Designing a nanobody against a ribbon-helix-helix protein

The target is a ribbon-helix-helix domain-containing protein from Hyphomicrobiales, and the sequence used may be just one domain of it. The site is mostly helical, mixing nonpolar and charged side chains.

Target sequence: MTGAPEGLRKRSVMIAGHRTSVSLEGPFWEALQQLAAARGLSVQALIGRIDAGRAEQNLSSAIRVFVLREVQAAQTAEPLSRVGEGQG

Starting nanobody (VHH): QVQLVESGGGVVQPGRSLRLSCAASGFTLSNYNMGWYRQAPGKQRELVASILNLDGATNYADSVKGRFTISRDNSKNTMYLQMNSLKPEDTAVYYCAKLNPFNVKKADYWGQGTQVTVSS

The two are predicted to dock like this:
Amino acid sequence: MTGAPEGLRKRSVMIAGHRTSVSLEGPFWEALQQLAAARGLSVQALIGRIDAGRAEQNLSSAIRVFVLREVQAAQTAEPLSRVGEGQG
Amino acid sequence: QVQLVESGGGVVQPGRSLRLSCAASGFTLSNYNMGWYRQAPGKQRELVASILNLDGATNYADSVKGRFTISRDNSKNTMYLQMNSLKPEDTAVYYCAKLNPFNVKKADYWGQGTQVTVSS
């Protein structure tokens, strides 16, 4: 039972009455927990919403894409400075 | 280049309704968690409504639950706040905001704001 913090770990979850498995690296799982907390949701509830909206891919891939998108969204804040005219 | 432009504010009597709009440019609004903040004079800004990018789920401050409705029209890249049964305590500048996905108390970008005044 050696834990690599960034290693892939399999986790069993219950989504809308069905059992499924997600395999996520620690950083993705931790980000998912933070994203759920920011929304006032449990991790299970957030996973359920991701599953309901996109089941084309396996659930683990959908979760990673979601986490990536949210990380990217957090990085798109613009400072106050403007190029050119100085009014937005 | 992110731009958020609020409109629809004004002066109304208690019990009346207003609809605020937030037109977004420079990004696709539905890809982000969005919200409406308000700031009354001498008070801290407070988040009154939010809408999630993932599935459009909404959340409301207790003070506005049942009276305010946040929505979006993705085809127009526009977010709305329907404010019904307005009260004098709803008087504030209302800001459309792009919310930080990891800290909803930190808006990443704000619009200029639109004044709503509810007075007798």

All structures and binding changes here are a computer model's predictions, not measurements. Numbering runs sequentially along each chain and follows no antibody scheme. Mutated residues always belong to the binder, and the partners they contact to the target. Each round modifies the working design, the best so far, and is compared with it.

Round 1. Problem: Leu52 in CDR2 rests against target Arg39, and Pro101 in CDR3 against Glu70, Ala73 and Ala74. What do L52Y and P101F do? Solution: Predicted affinity falls, and the starting design stays. The variant cannot be placed reliably, so its contacts are unknown. An aromatic ring may fit poorly in proline's place, but either mutation could be responsible.

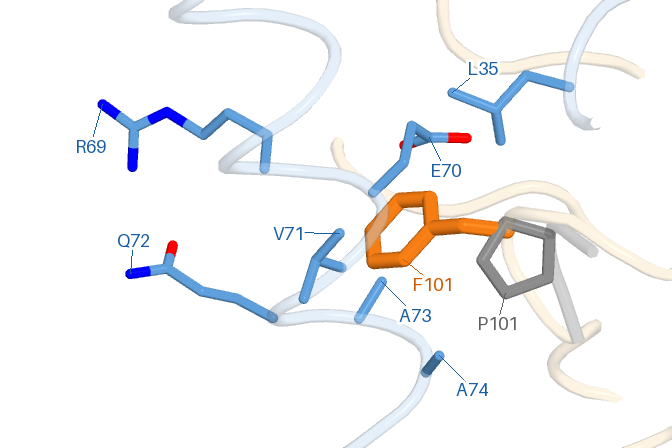
P101F, overlaid on the earlier pose near target Glu70, Ala73 and Ala74, with the old side chain gray, the new one orange and target residues blue. Only one of the repeated predictions is pictured each time, with dashes for its possible hydrogen bonds; a bond that most other predictions lack is treated as absent in the text.

Round 2. Problem: In CDR3, Asn100 grazes target Ala74, which Pro101 also contacts. How does N100L with P101N fare? Solution: The calculation disfavors the pair, and it is dropped. No dependable pose emerges. Proline restricts the backbone, so removing it may loosen the loop.

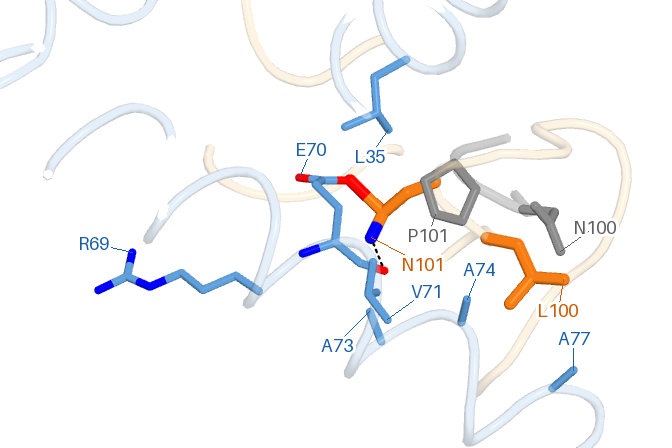
P101N and N100L near target Glu70, Ala73, Ala74 and Ala77.

Round 3. Problem: Leu54 in CDR2 lies against target Arg49, Ile50 and Phe66, and Val104 in CDR3 against Ala38. What follows from L54F and V104P? Solution: Predicted binding is about unchanged, and neither is kept. Both new residues retain the old partners, suggesting that one nonpolar contact simply replaces another.

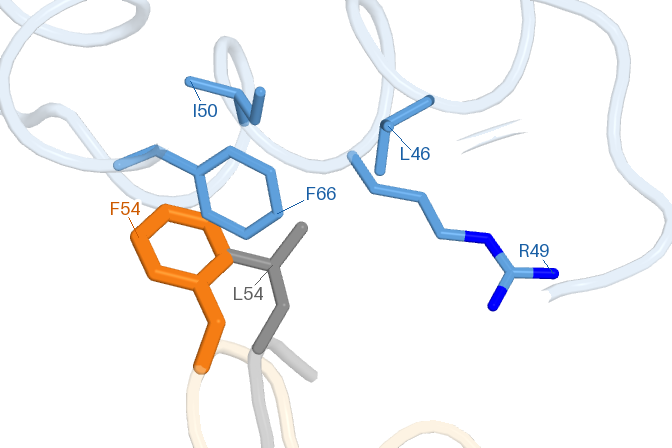
L54F beside target Leu46, Arg49, Ile50 and Phe66.

Round 4. Problem: Leu52 contacts target Arg39, while Ala57 in CDR2 only brushes Arg49, and Asn103 in CDR3 brushes Ala38. What do L52F, A57L and N103M bring? Solution: Predicted affinity rises, and all three enter the working design. Phe52 reaches Leu46 and Phe66 as well as Arg39, Leu57 settles against Arg49, and Met103 remains marginal. Binder Tyr32 gains a hydrogen bond to Thr76, and binder Phe102 a contact with Glu70. The larger CDR2 side chains plausibly bury more nonpolar surface, including the arginines' hydrocarbon stems, though no mutation is tested alone.

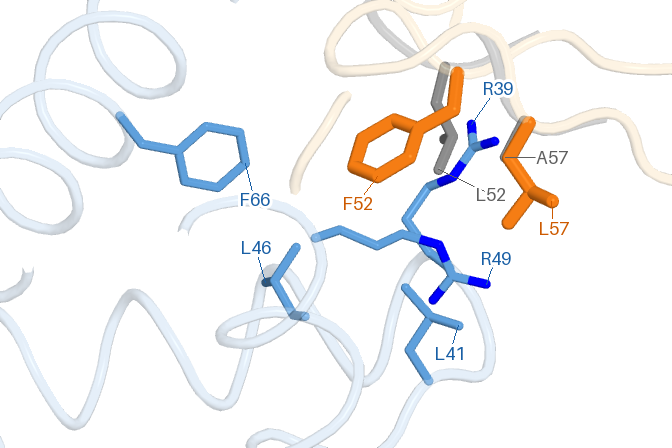
L52F and A57L with target Arg39, Leu41, Leu46, Arg49 and Phe66.

Round 5. Problem: Pro101 now sits against target Glu70 and Ala74, and Asp108 in CDR3 against Ala77. What is the effect of P101S and D108M? Solution: The variant is a poorer predicted binder and is set aside. Its placement is uncertain. Serine may leave the loop too flexible, although D108M could also contribute.

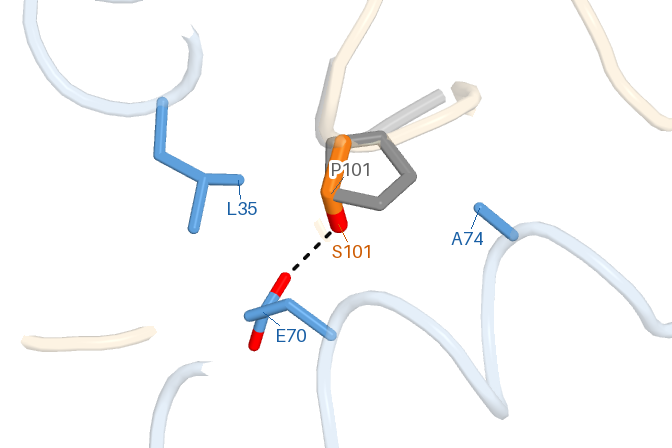
P101S near target Leu35, Glu70 and Ala74.

Round 6. Problem: Leu54 contacts target Arg49, Ile50 and Phe66, and Pro101 contacts Glu70 and Ala74. How do L54F and P101V perform together? Solution: Predicted binding is much weaker, so the working design stands. There is no trustworthy pose to inspect. Because L54F is tolerated in round 3, suspicion falls on valine, which is nonpolar but lacks proline's ring.

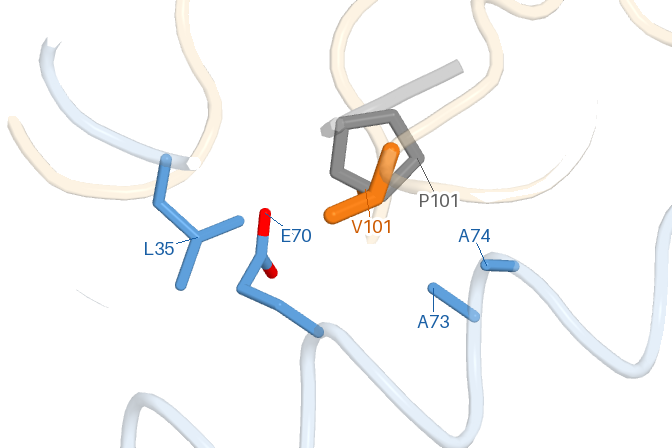
P101V, overlaid on the earlier pose, near target Leu35, Glu70, Ala73 and Ala74.

Round 7. Problem: Leu29 in CDR1 has no lasting target contact, and Asn53 in CDR2 hydrogen-bonds to Glu70. What happens with L29I and N53D? Solution: The pair is superior by the score and is carried forward. In a shifted pose, Asp53 forms a salt bridge with Arg39, though it lies near the similarly negative Glu70. Binder Tyr109 gains contact with Pro79, while binder Tyr32 loses its Thr76 bond and Phe52 leaves Leu46 and Phe66. The salt bridge may help outweigh these costs, but L29I's share is unknown.

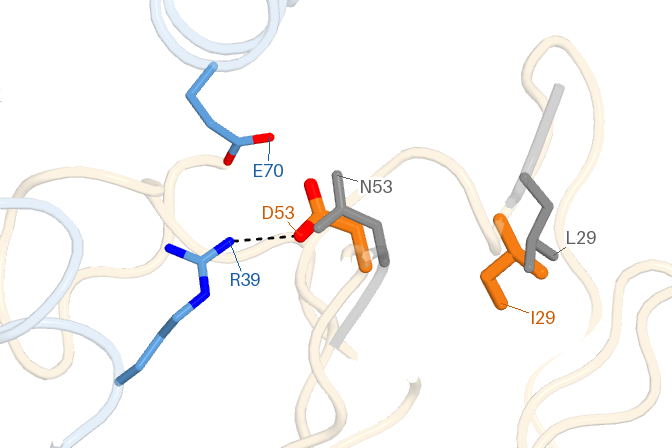
N53D and L29I, shown with target Arg39 and Glu70.

Round 8. Problem: Asp53 pairs with target Arg39, and Tyr109 in CDR3 lies along Pro79, Ser81 and Arg82. What do D53E and Y109V do? Solution: Predicted affinity falls sharply, and both are discarded. Glu53 loses the salt bridge yet stays near Glu70, and Val109 makes no lasting contact. Attraction is apparently lost while repulsion remains.

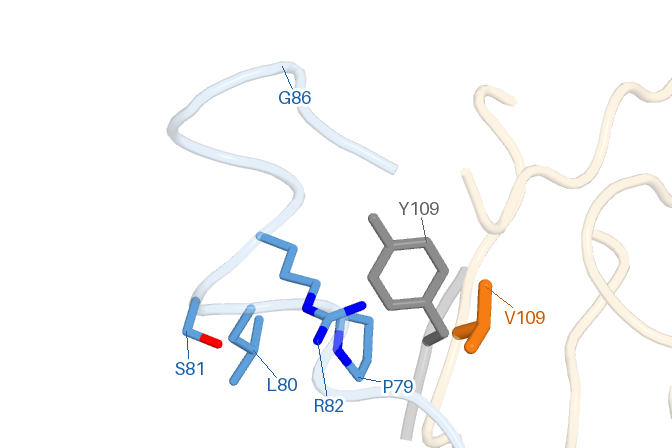
Y109V with target Pro79, Leu80, Ser81 and Arg82.

Round 9. Problem: Leu57 touches target Leu41 and Arg49, and Tyr109 touches Pro79, Ser81 and Arg82. How does L57D with Y109Q compare? Solution: It is inferior by the score and is not kept. Asp57 forms a salt bridge with Arg49 but leaves Leu41, and Gln109 only skims Pro79 and Leu80. The new charge pair seems not to repay the lost packing.

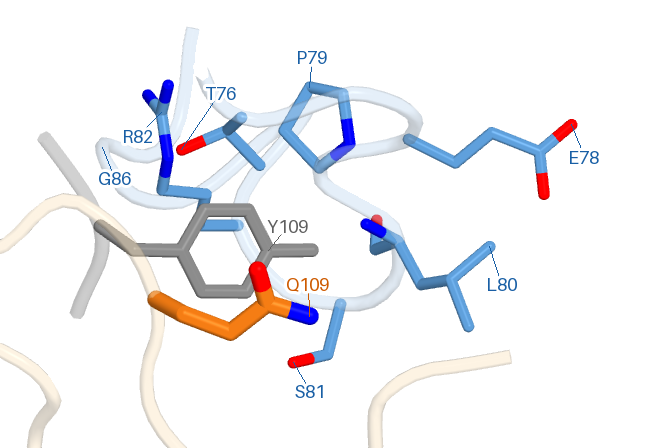
Y109Q with target Pro79, Leu80, Ser81 and Arg82.

Round 10. Problem: Tyr32 in CDR1 contacts target Ala73, Leu57 contacts Leu41 and Arg49, and Tyr109 the stretch from Pro79. What comes of Y32K, L57I and Y109F? Solution: The calculation strongly disfavors the set, which is dropped. Ile57 keeps its partners, but the pose moves and Lys32 and Phe109 hold no steady contact. Binder Pro101 loses Glu70, and binder Phe102 loses target Ala31. Disturbed CDR3 packing may explain the decline.

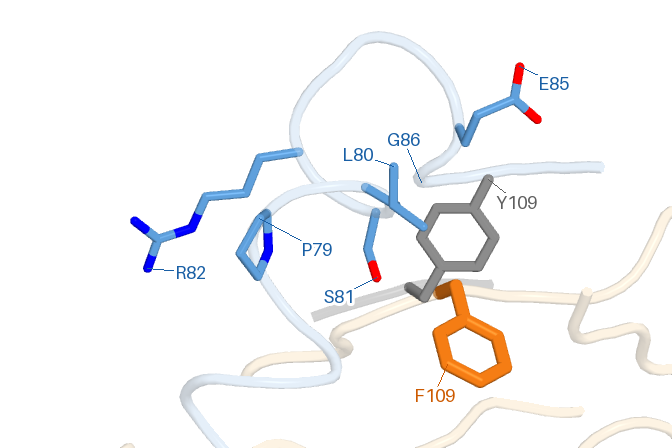
Y109F with target Pro79, Ser81, Arg82 and Glu85.

Round 11. Problem: Tyr32 rests on target Ala73, while Met34, also in CDR1, has no regular partner. What is the result of Y32F and M34G? Solution: Predicted binding is stronger, and this becomes the working design. Neither new residue steadily touches the target, but the pose shifts. Binder Asn33 hydrogen-bonds to Glu70, and binder Leu54 trades Arg49 for Arg69 and Glu70. Binder Asp53 loses both its salt bridge and its closeness to Glu70. The benefit is probably indirect, perhaps through reshaped loops.

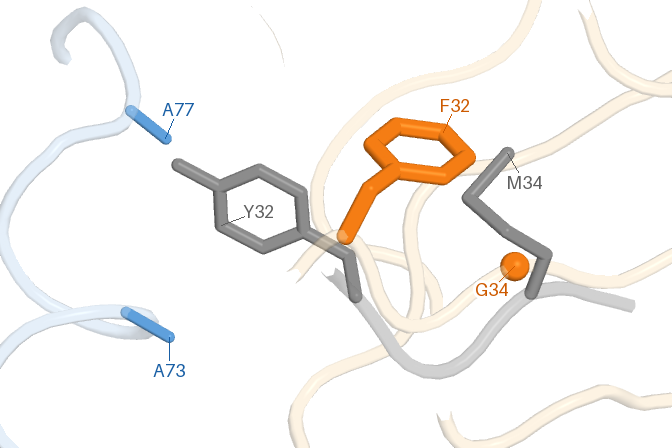
Y32F and M34G, shown with target Ala73 and Ala77.

Round 12. Problem: Asn31 in CDR1 lightly touches target Arg69, Glu70 and Ala73, and Gly56 in CDR2 grazes Arg49. What do N31S and G56N change? Solution: The variant is a better predicted binder, and both mutations are kept. Ser31 stays peripheral, Asn56 makes a backbone hydrogen bond to Arg49, and binder Tyr109 leaves Pro79. The added bond may steady CDR2, although the two mutations are not tested separately.

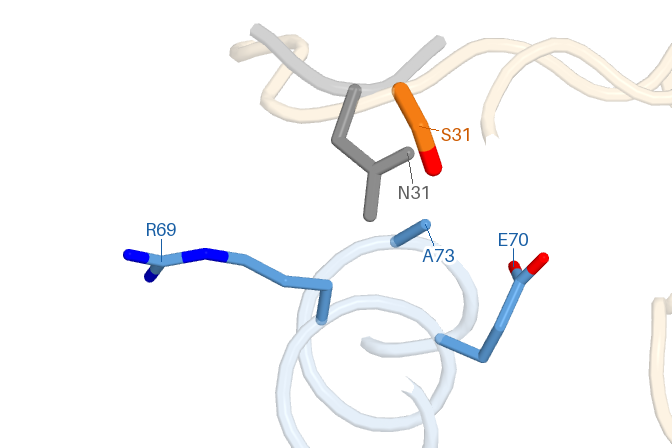
N31S near target Arg69, Glu70 and Ala73.

Round 13. Problem: Leu54 now meets target Phe66, Arg69 and Glu70, while Pro101 still meets Glu70 and Ala74. How do L54F and P101V fare in this setting? Solution: Predicted affinity falls steeply, and the pair is rejected. As in round 6, no reliable pose results, consistent with a continuing need for proline, though Phe54 may also fit poorly now.

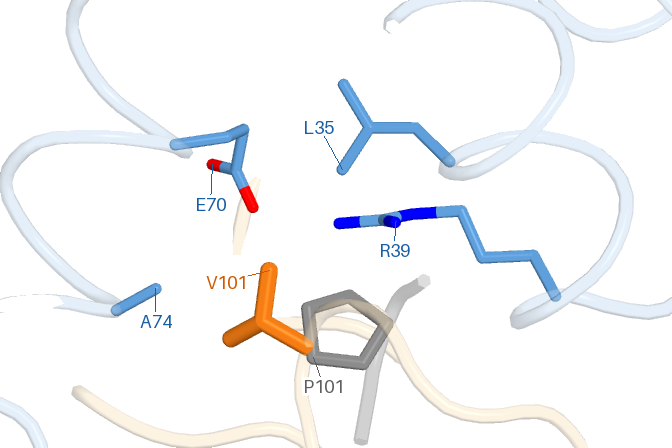
P101V near target Leu35, Arg39, Glu70 and Ala74.

Round 14. Problem: Asn59 in CDR2 hydrogen-bonds to the backbone of target Arg39. Phe102 in CDR3 nestles among target Ala31, Gln34, Leu35, Glu70, Val71 and Ala74. What follows from N59E and F102Y? Solution: The variant is far inferior by the score and is dropped. Its binding geometry is unresolved. Burying a hydroxyl in a largely nonpolar pocket may be costly, and glutamate cannot donate a hydrogen bond as asparagine can.

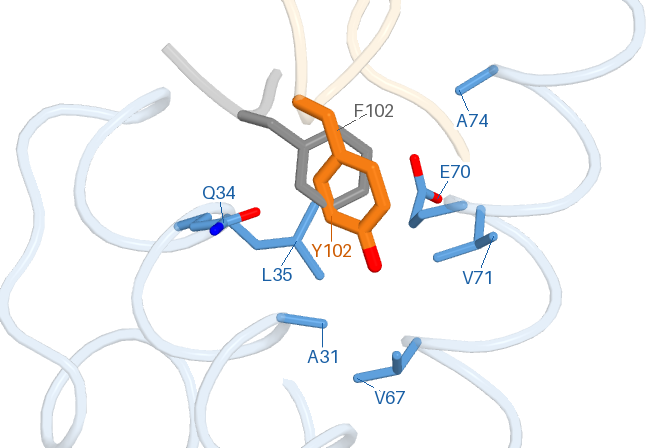
F102Y among target Ala31, Gln34, Leu35, Glu70, Val71 and Ala74.

Round 15. Problem: Asn33 in CDR1 hydrogen-bonds to target Glu70. Asp55 in CDR2 forms salt bridges with Arg39 and Arg49, makes a backbone hydrogen bond to Arg49 and touches Phe66. What do N33H and D55Y do? Solution: Predicted binding is far weaker, and neither is kept. His33 preserves the Glu70 bond. Tyr55 keeps the backbone bond and lies against target Arg49, Ile50, Gly53 and Phe66, but forms no salt bridges. Binder Leu54 and Asn56 lose contacts, while binder Asp53 and Pro101 gain links to Arg39. Losing the charge between the arginines is a likely cost.

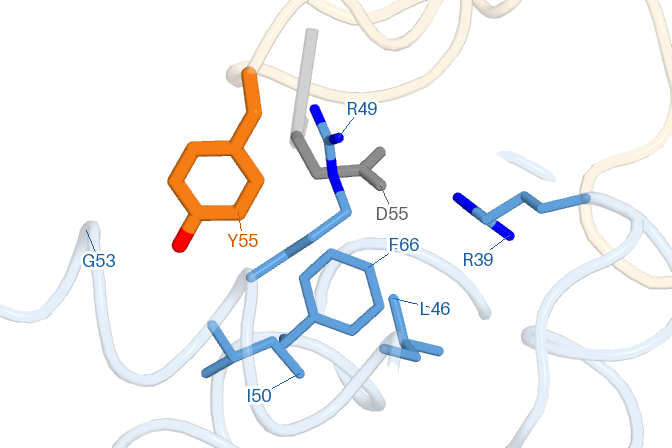
D55Y with target Arg39, Arg49, Ile50, Gly53 and Phe66.

Round 16. Problem: Phe27 in CDR1 has no steady partner, and Met103 just reaches target Ala38. What is the effect of F27M and M103W? Solution: This is a much poorer predicted binder, so the working design remains. Neither new residue engages the target. Binder Asn56 loses its Arg49 bond, and binder Val104 moves from Ala37 to Ala38. These small changes do not readily explain so large a drop.

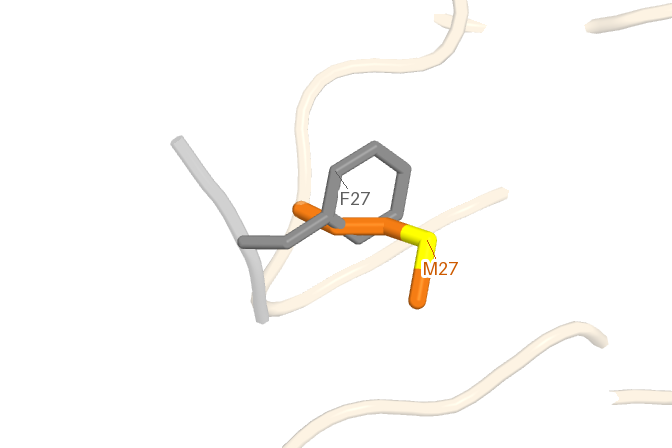
F27M, with the old binder overlaid on the new pose and no target residue near enough to draw.

Round 17. Problem: Phe27 lies outside the interface, and Leu54 contacts target Phe66, Arg69 and Glu70. How do F27P and L54W perform? Solution: They are heavily disfavored by the calculation and discarded. The pose shifts, placing Trp54 against Arg49, Ile50 and Phe66. Binder Asp55 loses its packing with Arg39 and Phe66 and its backbone bond to Arg49. Tryptophan may displace its neighbor, or proline may distort CDR1.

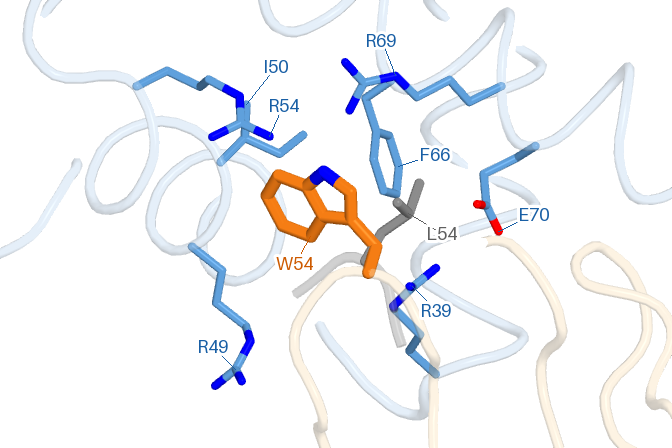
L54W with target Arg49, Ile50, Phe66, Arg69 and Glu70.

Round 18. Problem: Leu54 sits against target Phe66, Arg69 and Glu70, and Asp55 bridges Arg39 and Arg49. What happens with L54Y and D55L? Solution: Predicted affinity falls a long way, and neither is retained. In an altered pose, Tyr54 touches Phe66 and Arg69, while Leu55 keeps the backbone bond and contacts Arg49, Ile50 and Phe66. Binder Asp53 picks up Phe66 and a salt bridge with Arg39. As in round 15, this seems a poor substitute for a negative charge at position 55.

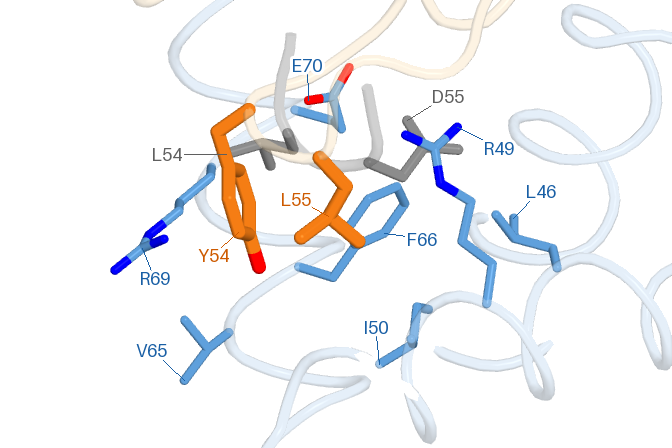
D55L and L54Y with target Arg49, Ile50, Phe66 and Arg69.

Round 19. Problem: Asp55 pairs with target Arg39 and Arg49, Lys98 in CDR3 hydrogen-bonds to the Ala73 backbone, and Phe102 fills the pocket by Leu35 and Val71. What do D55R, K98R and F102Y yield? Solution: Predicted binding is much weaker, and the set is dropped. The variant cannot be positioned with confidence. Arg55 would probably repel the target's arginines, though the other mutations may share the blame.

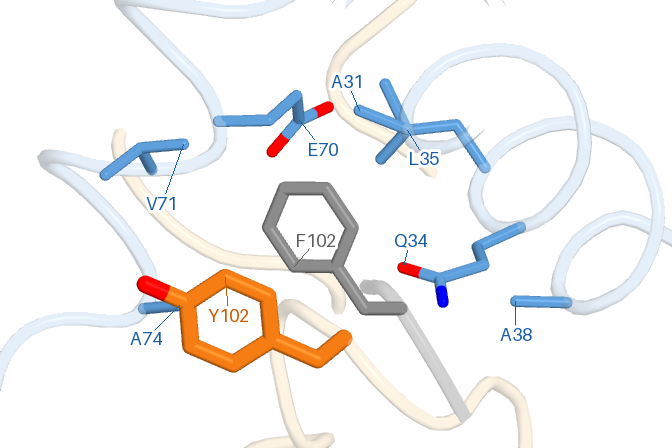
F102Y, overlaid on the earlier pose, among target Ala31, Gln34, Leu35, Val71 and Ala74.

The best design overall is the working design from round 12, carrying L29I, N31S, Y32F, M34G, L52F, N53D, G56N, A57L and N103M. Its predicted binding is far stronger than the starting design's, and its interface is modelled with confidence.

Final sequence: QVQLVESGGGVVQPGRSLRLSCAASGFTISSFNGGWYRQAPGKQRELVASIFDLDNLTNYADSVKGRFTISRDNSKNTMYLQMNSLKPEDTAVYYCAKLNPFMVKKADYWGQGTQVTVSS

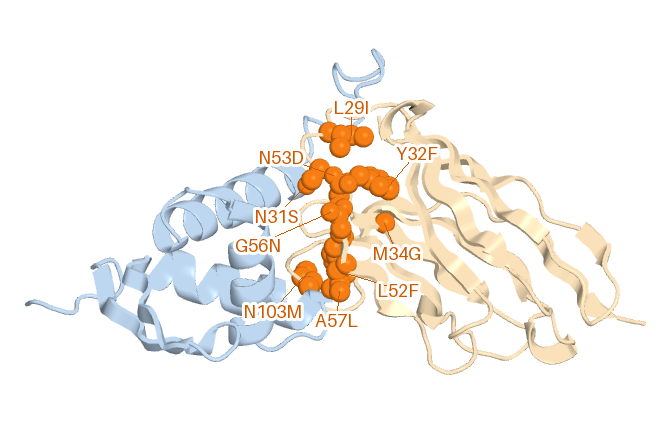
The final complex, with the target pale blue, the binder pale orange and side chains that differ from the start as orange spheres.

Against this target, the predictions favor an interface carried mainly by CDR2 and CDR3. In CDR2 they favor a small acidic residue, Asp55, between target Arg39 and Arg49. Nonpolar side chains surround it: Phe52 on Arg39, Leu54 on Phe66, Arg69 and Glu70, and Leu57 on Leu41 and both of Asp55's arginine partners. In CDR3 they favor rigid Pro101 against target Glu70 and Ala74, Phe102's nonpolar ring in the pocket around Leu35 and Val71, and compact Val104 on Ala37. Hydrogen bonds complete the interface, from binder Asn33 to Glu70, Asn56 to Arg49, Tyr109 to Thr76, and Asn59 and Lys98 to the backbones of Arg39 and Ala73, respectively.

The predictions disfavor every variant that replaces binder Pro101, Asp55, Tyr109 or Phe27, or adds a hydroxyl to Phe102, and no variant with an aromatic residue at binder position 54 comes out ahead. Because the mutations always come in groups, these preferences for single positions remain inferences.